# Fitting an antibody to a mixed aromatic and charged surface

A surface that mixes oily and charged side chains poses a chemical problem: a binder must cover the nonpolar groups without stranding the polar ones away from water. The target here is a secretion system C-terminal sorting domain-containing protein from Winogradskyella psychrotolerans, possibly just one domain of it. The binder is an antibody Fv, numbered sequentially along each chain.

Target sequence: MNIYPNPVSDNLFISKPNSEVLDVVLYDIYGNSVLQQKTIGESVDVSILTEGIYFIEISSENGRRIQKIIKA

Starting design: VH: QVQLVQSGAEVRKPGASVTVSCKTSGYTFTDFNIVWVRQAPGQGLEWMGVIIPEDGETYFAQKFKGRVTLTRDTSTSTVFMELSSLRSDDTAIYYCARGHGRFLFFGKGGQMVFWGQGTLVTVSS VL: DIVMTQSPLSLPVTPGEAASISCRSSQSLLNSDGFSLLDWYLQKPGQSPQLLIYLADIRLTGVPHRFSGSGSGTEFTLKISRVEAEDVGVYYCMQSLDGATFGQGTKVEIK

A model of the two together, with the target as the first chain:
Amino acid sequence: MNIYPNPVSDNLFISKPNSEVLDVVLYDIYGNSVLQQKTIGESVDVSILTEGIYFIEISSENGRRIQKIIKA
Amino acid sequence: QVQLVQSGAEVRKPGASVTVSCKTSGYTFTDFNIVWVRQAPGQGLEWMGVIIPEDGETYFAQKFKGRVTLTRDTSTSTVFMELSSLRSDDTAIYYCARGHGRFLFFGKGGQMVFWGQGTLVTVSS
Amino acid sequence: DIVMTQSPLSLPVTPGEAASISCRSSQSLLNSDGFSLLDWYLQKPGQSPQLLIYLADIRLTGVPHRFSGSGSGTEFTLKISRVEAEDVGVYYCMQSLDGATFGQGTKVEIK
């Protein structure tokens, strides 16, 4: 599973080898949830977020991953 | 505004118990862990334990297992720390702090961004 | 238990000097996602502690940019590029990989 681009301006893309439903949550540096979305591997629109560091959590039946994201 | 407001100072004799409350406001109570830290006079910070307010699960430093109890009341957004079998070396300022969100990282007790004002507990014979 | 060791324990500085505080853990603080679970706190005289940096190098909004954190795994550093009078106090590192453990603290004071 790859999450790109990083840094990101408008859209994050999640590439994965299968077509499963993903629960996506973005957190700010204070740990507040700022975006929540269910998706099947399409893009996540982050254009409304202010510039800074965020953490993206992606979870499904097959696993969970957290990654640092830099919003440009 | 995130706030953590603690109950007032306490005086106890050795062998007694004490309870310190920590009332939170300005955020969704069940979204973040509450951590307890103490500081004896002239000493460093000591991590005591953490409560996960959504389900009430707790984790404690080994030194405090069996003597400390953390509970919460979700209707009042309040956490309670009870320390039993008090000794004179339990004299300290006790702090509550808001830790990280439930699922953000696998660690339970860090990212203490917001702190209470501290509660002095004095244990003297 | 994860042991956290700070050095130095006392750090007198002249205003405008740089300061550097080391923190070493008895085992790696990397979690399964590749983050080092290491916080830096400042306790100013008479105040509650305040978080400056978490995940080794993430500075909170409002913390002056003269503060920077670095390191990974077992060795970490907090740097203050130009110490100001308001920076006096005791600095603590803390691991949160397994429960949590503070270092002993480093007292920074103006000489």

The target's site comprises strand residues, including Tyr27, Phe55, Arg64 and Ile66, and a loop running from Ile29 through Tyr30 and Gly31 to Asn32. Each reported effect rests on a computed assessment of a predicted structure, with nothing measured. Every step mutates the incumbent, the best design so far, and is compared with it.

## Step 1: heavy-chain Q111M

Heavy-chain Q111M, in CDR-H3, leaves the ranking about the same. Glutamine only grazes the target's Ile29, whereas the less polar methionine rests against Tyr30. The added contact brings no evident benefit, and the starting design remains the incumbent.

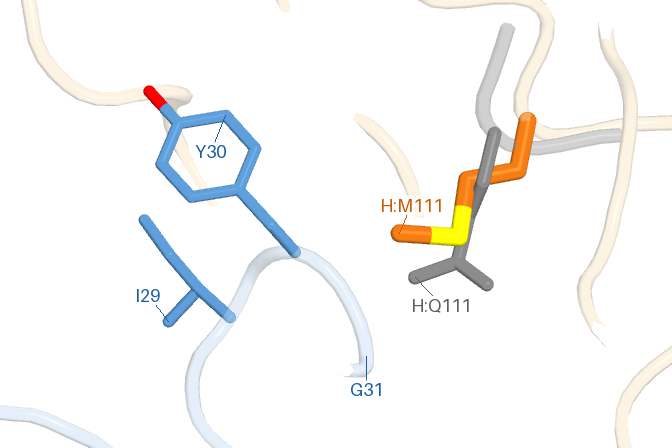
Heavy-chain Q111M near target Ile29, Tyr30 and Gly31, with the old side chain gray, the new one orange and target residues blue. These views use one predicted model apiece and draw its polar contacts as dashes; the text counts only contacts that most of the models share.

## Step 2: light-chain F35W and T61V

With light-chain F35W and T61V, the design ranks far worse. In the incumbent, Phe35 of CDR-L1 lies against the target's Phe55, Ile66, Gln67 and Lys68, while Thr61 of CDR-L2 brushes Ile29 and Tyr30. The variant cannot be placed reliably on the target. The larger ring may fit poorly, but the two mutations cannot be judged separately.

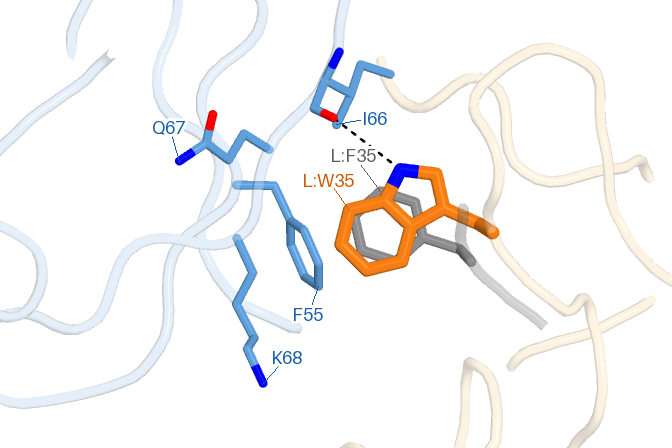
Light-chain F35W with target Phe55, Ile66, Gln67 and Lys68.

## Step 3: heavy-chain L104F and light-chain Y54R

Heavy-chain L104F with light-chain Y54R ranks level with the incumbent, which stays. Leu104 of CDR-H3 contacts the target's Tyr27 and Phe55; phenylalanine finds no lasting partner. At light-chain framework position 54, arginine gives up tyrosine's packing on Ile29 and Phe55 but keeps the hydrogen bond to the Ile29 backbone.

Elsewhere, light-chain Asp33 gains a salt bridge with the target's Arg64, and light-chain Leu60 meets Ile29. Gains and losses may cancel.

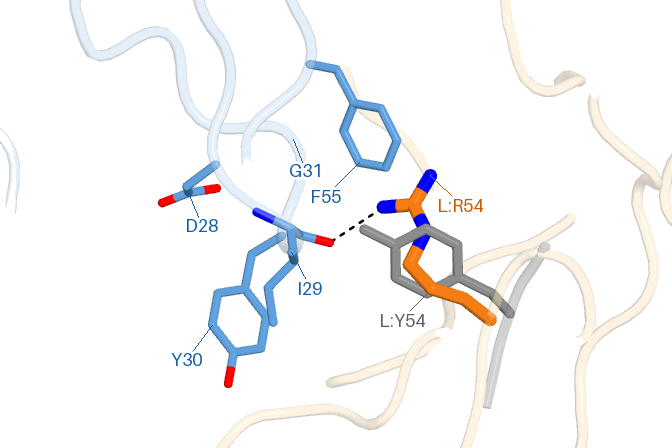
Light-chain Y54R with target Asp28, Ile29, Tyr30, Gly31 and Phe55.

## Step 4: heavy-chain F103Q and L104W

The CDR-H3 pair F103Q and L104W ranks worse. Gln103 settles against the target's Tyr27, which Phe103 only skims, but Trp104 loses leucine's contacts with Tyr27 and Phe55. Heavy-chain Phe32 also leaves the target's Gly31. A second aromatic replacement thus fails to reproduce leucine's packing, though neither mutation is isolated.

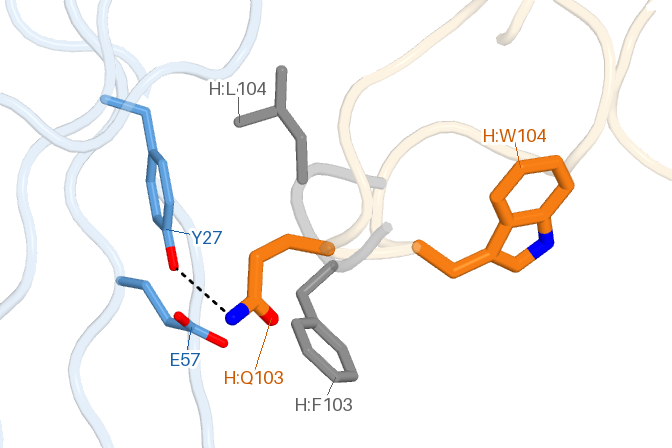
Heavy-chain L104W and F103Q near target Tyr27 and Glu57, with the old binder laid onto the new pose.

## Step 5: heavy-chain F106K

Heavy-chain F106K ranks better and becomes the incumbent. Phe106, in CDR-H3, has no persistent contact, and lysine sits near the target's Arg64, a pairing of like charges that does not explain the gain.

Heavy-chain Leu104, however, gains a backbone hydrogen bond to Arg64, so the loop may settle more favorably. Meanwhile, light-chain Asp33 loses its hydrogen bond to the target's Ile66 backbone, and light-chain Ile58 leaves Phe55.

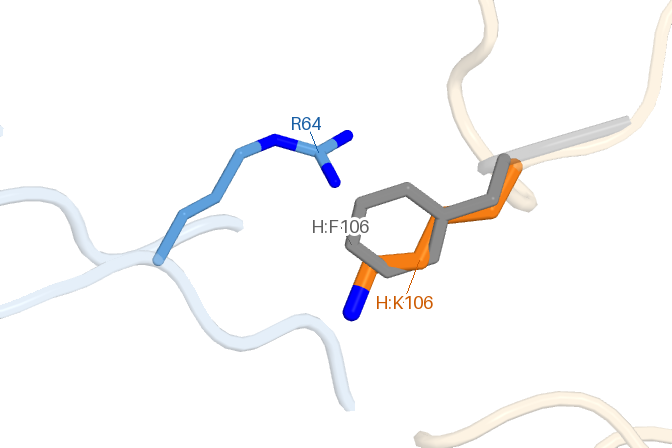
Heavy-chain F106K beside target Arg64.

## Step 6: light-chain D33L

Light-chain D33L ranks far worse. Asp33, in CDR-L1, now simply rests against the target's Ile66, so a nonpolar leucine might seem a natural partner. Yet the variant has no dependable predicted pose, suggesting that aspartate supplies something beyond packing.

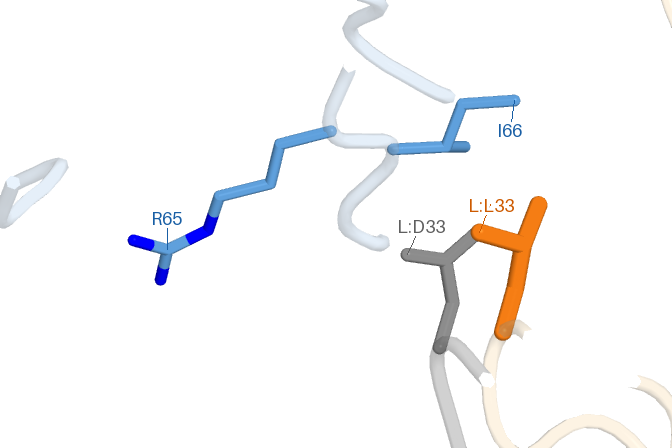
Light-chain D33L near target Arg65 and Ile66.

## Step 7: light-chain D33S

A far worse ranking follows light-chain D33S. Serine is small and polar, but the prediction again gives no trustworthy complex in place of the one with Asp33 against the target's Ile66. Polarity alone appears insufficient. The carboxylate may shape the loop or complement the target's nearby arginines.

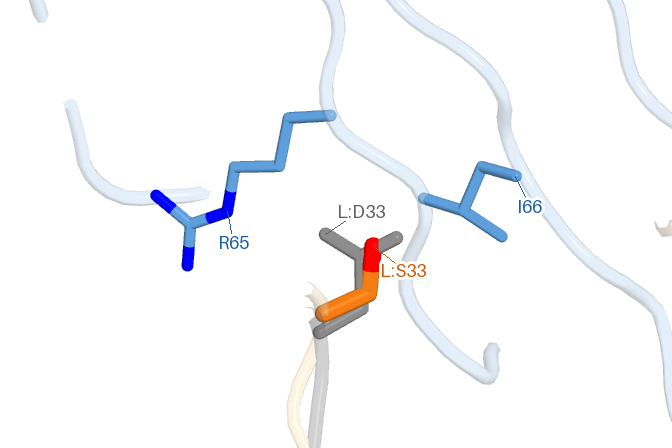
Light-chain D33S near target Arg65 and Ile66.

## Step 8: light-chain D33A and R59S

Together, light-chain D33A and R59S rank far worse. Alanine removes the carboxylate beside the target's Ile66, and serine replaces a CDR-L2 arginine that hardly reaches Ile29. The pose becomes uncertain. Given the two preceding steps, losing Asp33 could suffice to explain this.

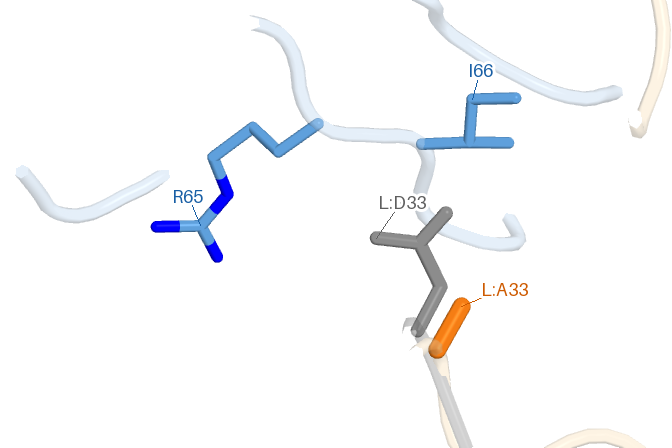
Light-chain D33A near target Arg65 and Ile66.

## Step 9: heavy-chain V113A and light-chain R59Q

Combining heavy-chain V113A with light-chain R59Q gives a design that ranks better and becomes the incumbent. Alanine preserves valine's contact with the target's Tyr30 from CDR-H3, and glutamine, like arginine, only brushes Ile29.

The contacts change around them. Heavy-chain Phe114 gains packing on Tyr30, light-chain Thr61 gains a backbone hydrogen bond to it, and light-chain Ile58 returns to Phe55, although heavy-chain Phe105 leaves Ile66. The smaller alanine may let Tyr30 nestle between the chains, but removing arginine's charge could also contribute.

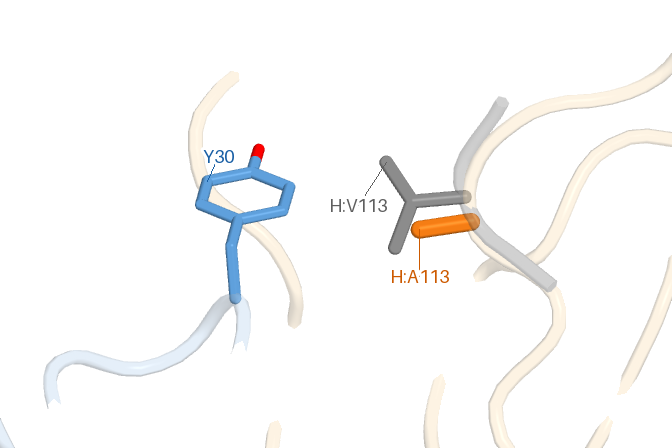
Heavy-chain V113A beside target Tyr30.

## Step 10: light-chain F35A and T61L

Light-chain F35A and T61L rank far worse, with no reliable pose. Alanine removes the ring that covers the target's Phe55, Ile66 and Gln67. Leucine replaces a threonine that both packs against Tyr30 and makes a backbone hydrogen bond to it. Either mutation could be responsible.

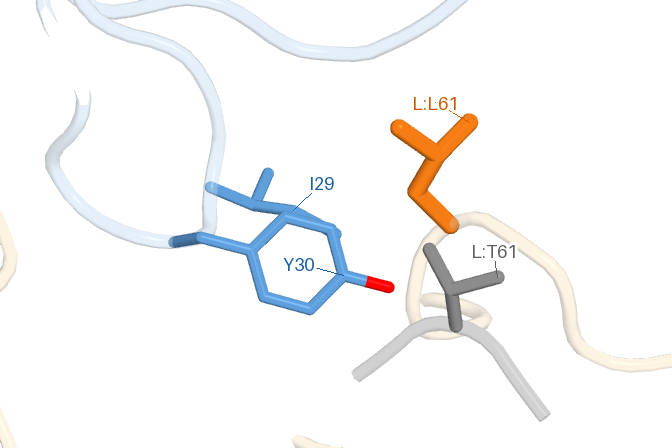
Light-chain T61L near target Ile29 and Tyr30.

## Step 11: light-chain F35S

On its own, light-chain F35S ranks far worse. A short, polar serine cannot supply phenylalanine's broad surface against the target's Phe55, Ile66 and Gln67, and no convincing complex emerges. With the tryptophan and alanine variants, this suggests a need for a nonpolar side chain of about phenylalanine's size.

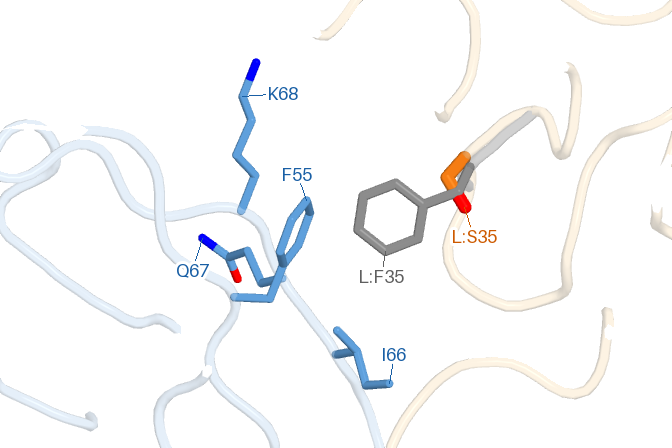
Light-chain F35S with target Phe55, Ile66, Gln67 and Lys68, the variant laid onto the earlier design's pose.

## Step 12: light-chain L60F and T61Y

The design ranks far worse with light-chain L60F and T61Y in CDR-L2. Both rings contact the target's Tyr30, as their predecessors do, but the backbone hydrogen bond from position 61 disappears. Heavy-chain Ala113 also loses Tyr30, and light-chain Ile58 loses Phe55. The added bulk plausibly pushes neighboring contacts apart.

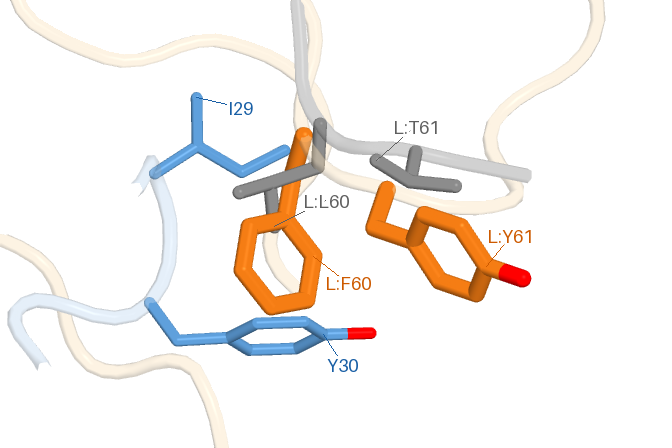
Light-chain T61Y and L60F near target Ile29 and Tyr30.

## Step 13: light-chain Y54W

Light-chain Y54W ranks worse. Tryptophan keeps the packing on the target's Ile29 and Phe55 but loses the hydrogen bond to the Ile29 backbone. Heavy-chain Arg98 and light-chain Thr61 also lose their hydrogen bonds to Tyr30, and Thr61 its packing.

New contacts from heavy-chain Gln111, a hydrogen bond to the Ile29 backbone and packing on Tyr30, evidently do not compensate. Since arginine keeps the bond in step 3, a well-placed donor may matter more at position 54 than a ring.

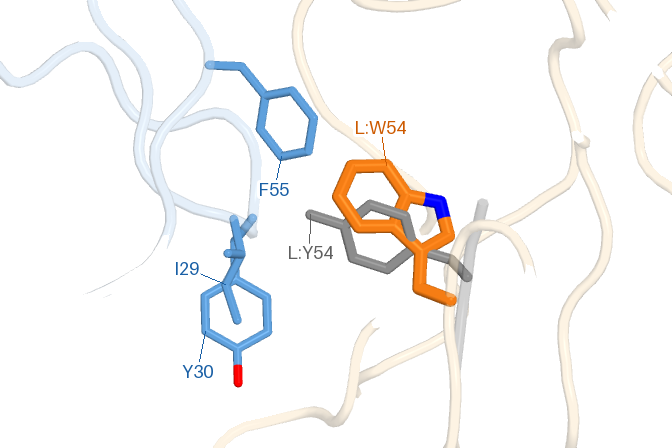
Light-chain Y54W with target Ile29, Tyr30 and Phe55.

## Step 14: heavy-chain Q111D and light-chain S32D

Heavy-chain Q111D and light-chain S32D, the latter in CDR-L1, make little difference to the ranking. Neither position holds a stable contact before or after, so the new charges probably stay in water. Heavy-chain Phe105 regains the target's Ile66, but the incumbent stands.

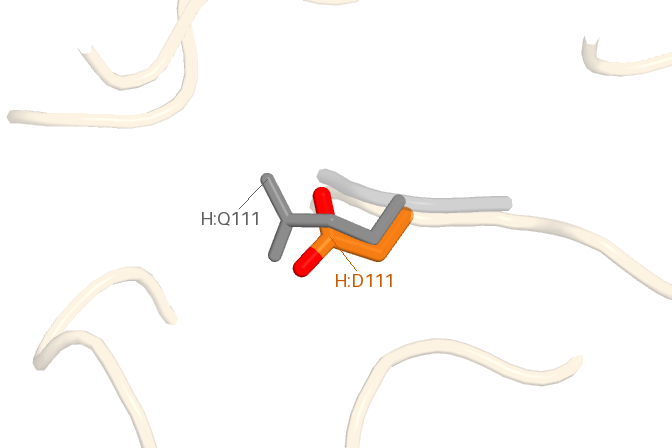
Heavy-chain Q111D, with no target residue close enough to be drawn.

## Step 15: heavy-chain L104K and A113G

Heavy-chain L104K with A113G ranks far worse. Lysine keeps the backbone hydrogen bond to the target's Arg64 but loses leucine's packing, now on Tyr27 and Ile66. Glycine, lacking alanine's methyl group, loses Tyr30. Heavy-chain Phe105 picks up Ile66, apparently too little to offset these losses.

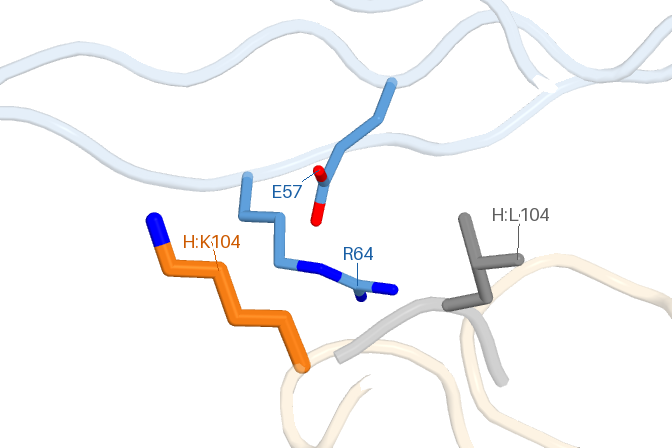
Heavy-chain L104K near target Glu57 and Arg64, with the old binder laid onto the new pose.

## Step 16: heavy-chain L104K and F105L

Pairing heavy-chain L104K with its neighbor F105L also ranks far worse. Lys104 again retains only the backbone bond to the target's Arg64, while position 105 trades Phe55 for Ile66. Heavy-chain Phe103 gains Ile66, and Gln111 bonds to the Ile29 backbone. However, heavy-chain Arg98 loses its hydrogen bond to Tyr30 and light-chain Thr61 its packing there, suggesting a disturbance that spreads across the site.

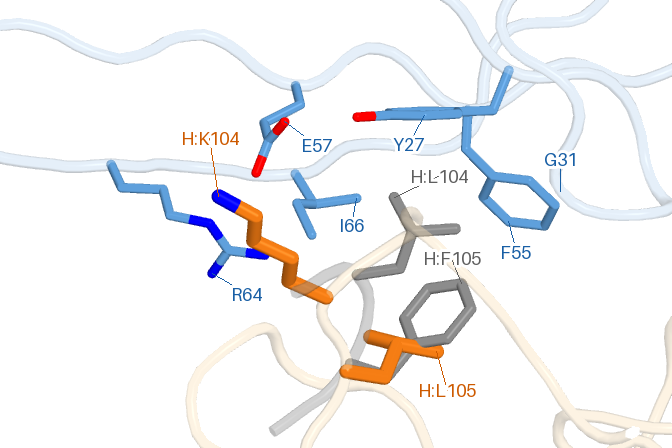
Heavy-chain L104K and F105L with target Tyr27, Phe55, Arg64 and Ile66.

## Step 17: heavy-chain L104K and light-chain L60H

With heavy-chain L104K and light-chain L60H, the ranking is far worse and the pose unresolved. More polar residues replace two leucines, one against the target's Tyr27 and Ile66, the other against Tyr30. L104K is never tested alone, but three poor results with different partners suggest that this nonpolar patch disfavors a charge.

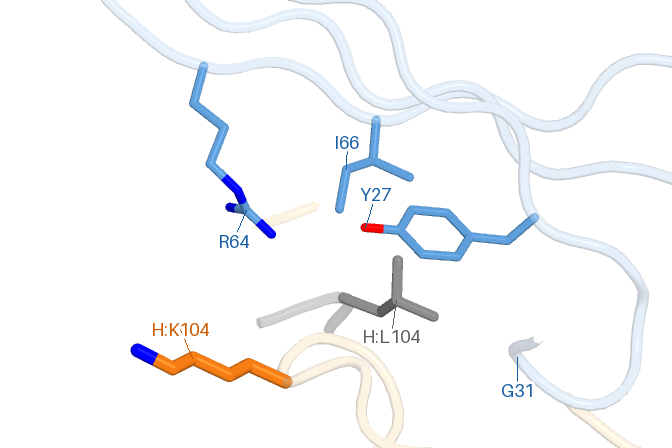
Heavy-chain L104K with target Tyr27, Gly31, Arg64 and Ile66.

## The resulting design

The best design overall comes from step 9 and carries heavy-chain F106K and V113A with light-chain R59Q. It ranks far better than the start, and its interface is predicted with confidence.

Final design: VH: QVQLVQSGAEVRKPGASVTVSCKTSGYTFTDFNIVWVRQAPGQGLEWMGVIIPEDGETYFAQKFKGRVTLTRDTSTSTVFMELSSLRSDDTAIYYCARGHGRFLFKGKGGQMAFWGQGTLVTVSS VL: DIVMTQSPLSLPVTPGEAASISCRSSQSLLNSDGFSLLDWYLQKPGQSPQLLIYLADIQLTGVPHRFSGSGSGTEFTLKISRVEAEDVGVYYCMQSLDGATFGQGTKVEIK

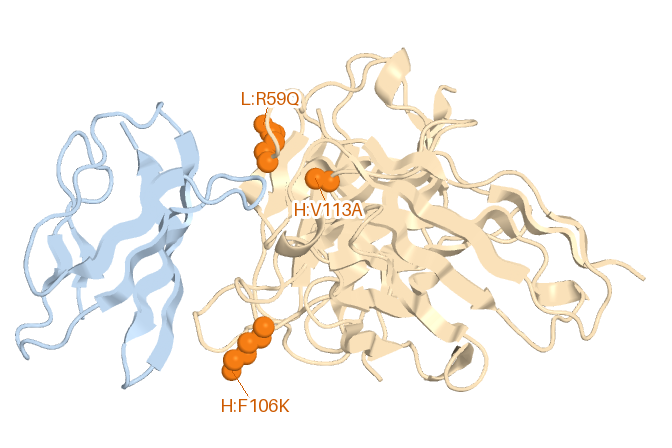
The whole final complex, with the target pale blue, the binder pale orange and side chains that differ from the start as orange spheres.

## What the target wants

On the target's strands, the predictions favor fitted nonpolar side chains: light-chain Phe35 over Phe55, Ile66 and Gln67, and heavy-chain Leu104 against Tyr27 and Ile66. Heavy-chain Phe105 and light-chain Leu55 and Ile58 add cover for Phe55, while heavy-chain residues 103 and 104 make backbone hydrogen bonds to Arg64. Light-chain position 33 favors aspartate, although its contacts do not show why.

At the target's loop, they favor hydrogen bonds from light-chain Tyr54 to Ile29, and from heavy-chain Arg98 and light-chain Thr61 to Tyr30. Heavy-chain His100 and Phe114 and light-chain Leu60 surround Tyr30, together with a small side chain, alanine, at heavy-chain 113.

The predictions argue against replacing light-chain Asp33 or Phe35 and against tryptophan at light-chain 54. On the evidence of paired mutations, they also disfavor extra bulk at light-chain 60 and 61, lysine at heavy-chain 104 and glycine at heavy-chain 113. Both improvements come with new contacts made by unmutated residues, so a mutation is best judged by its predicted effect on the whole interface.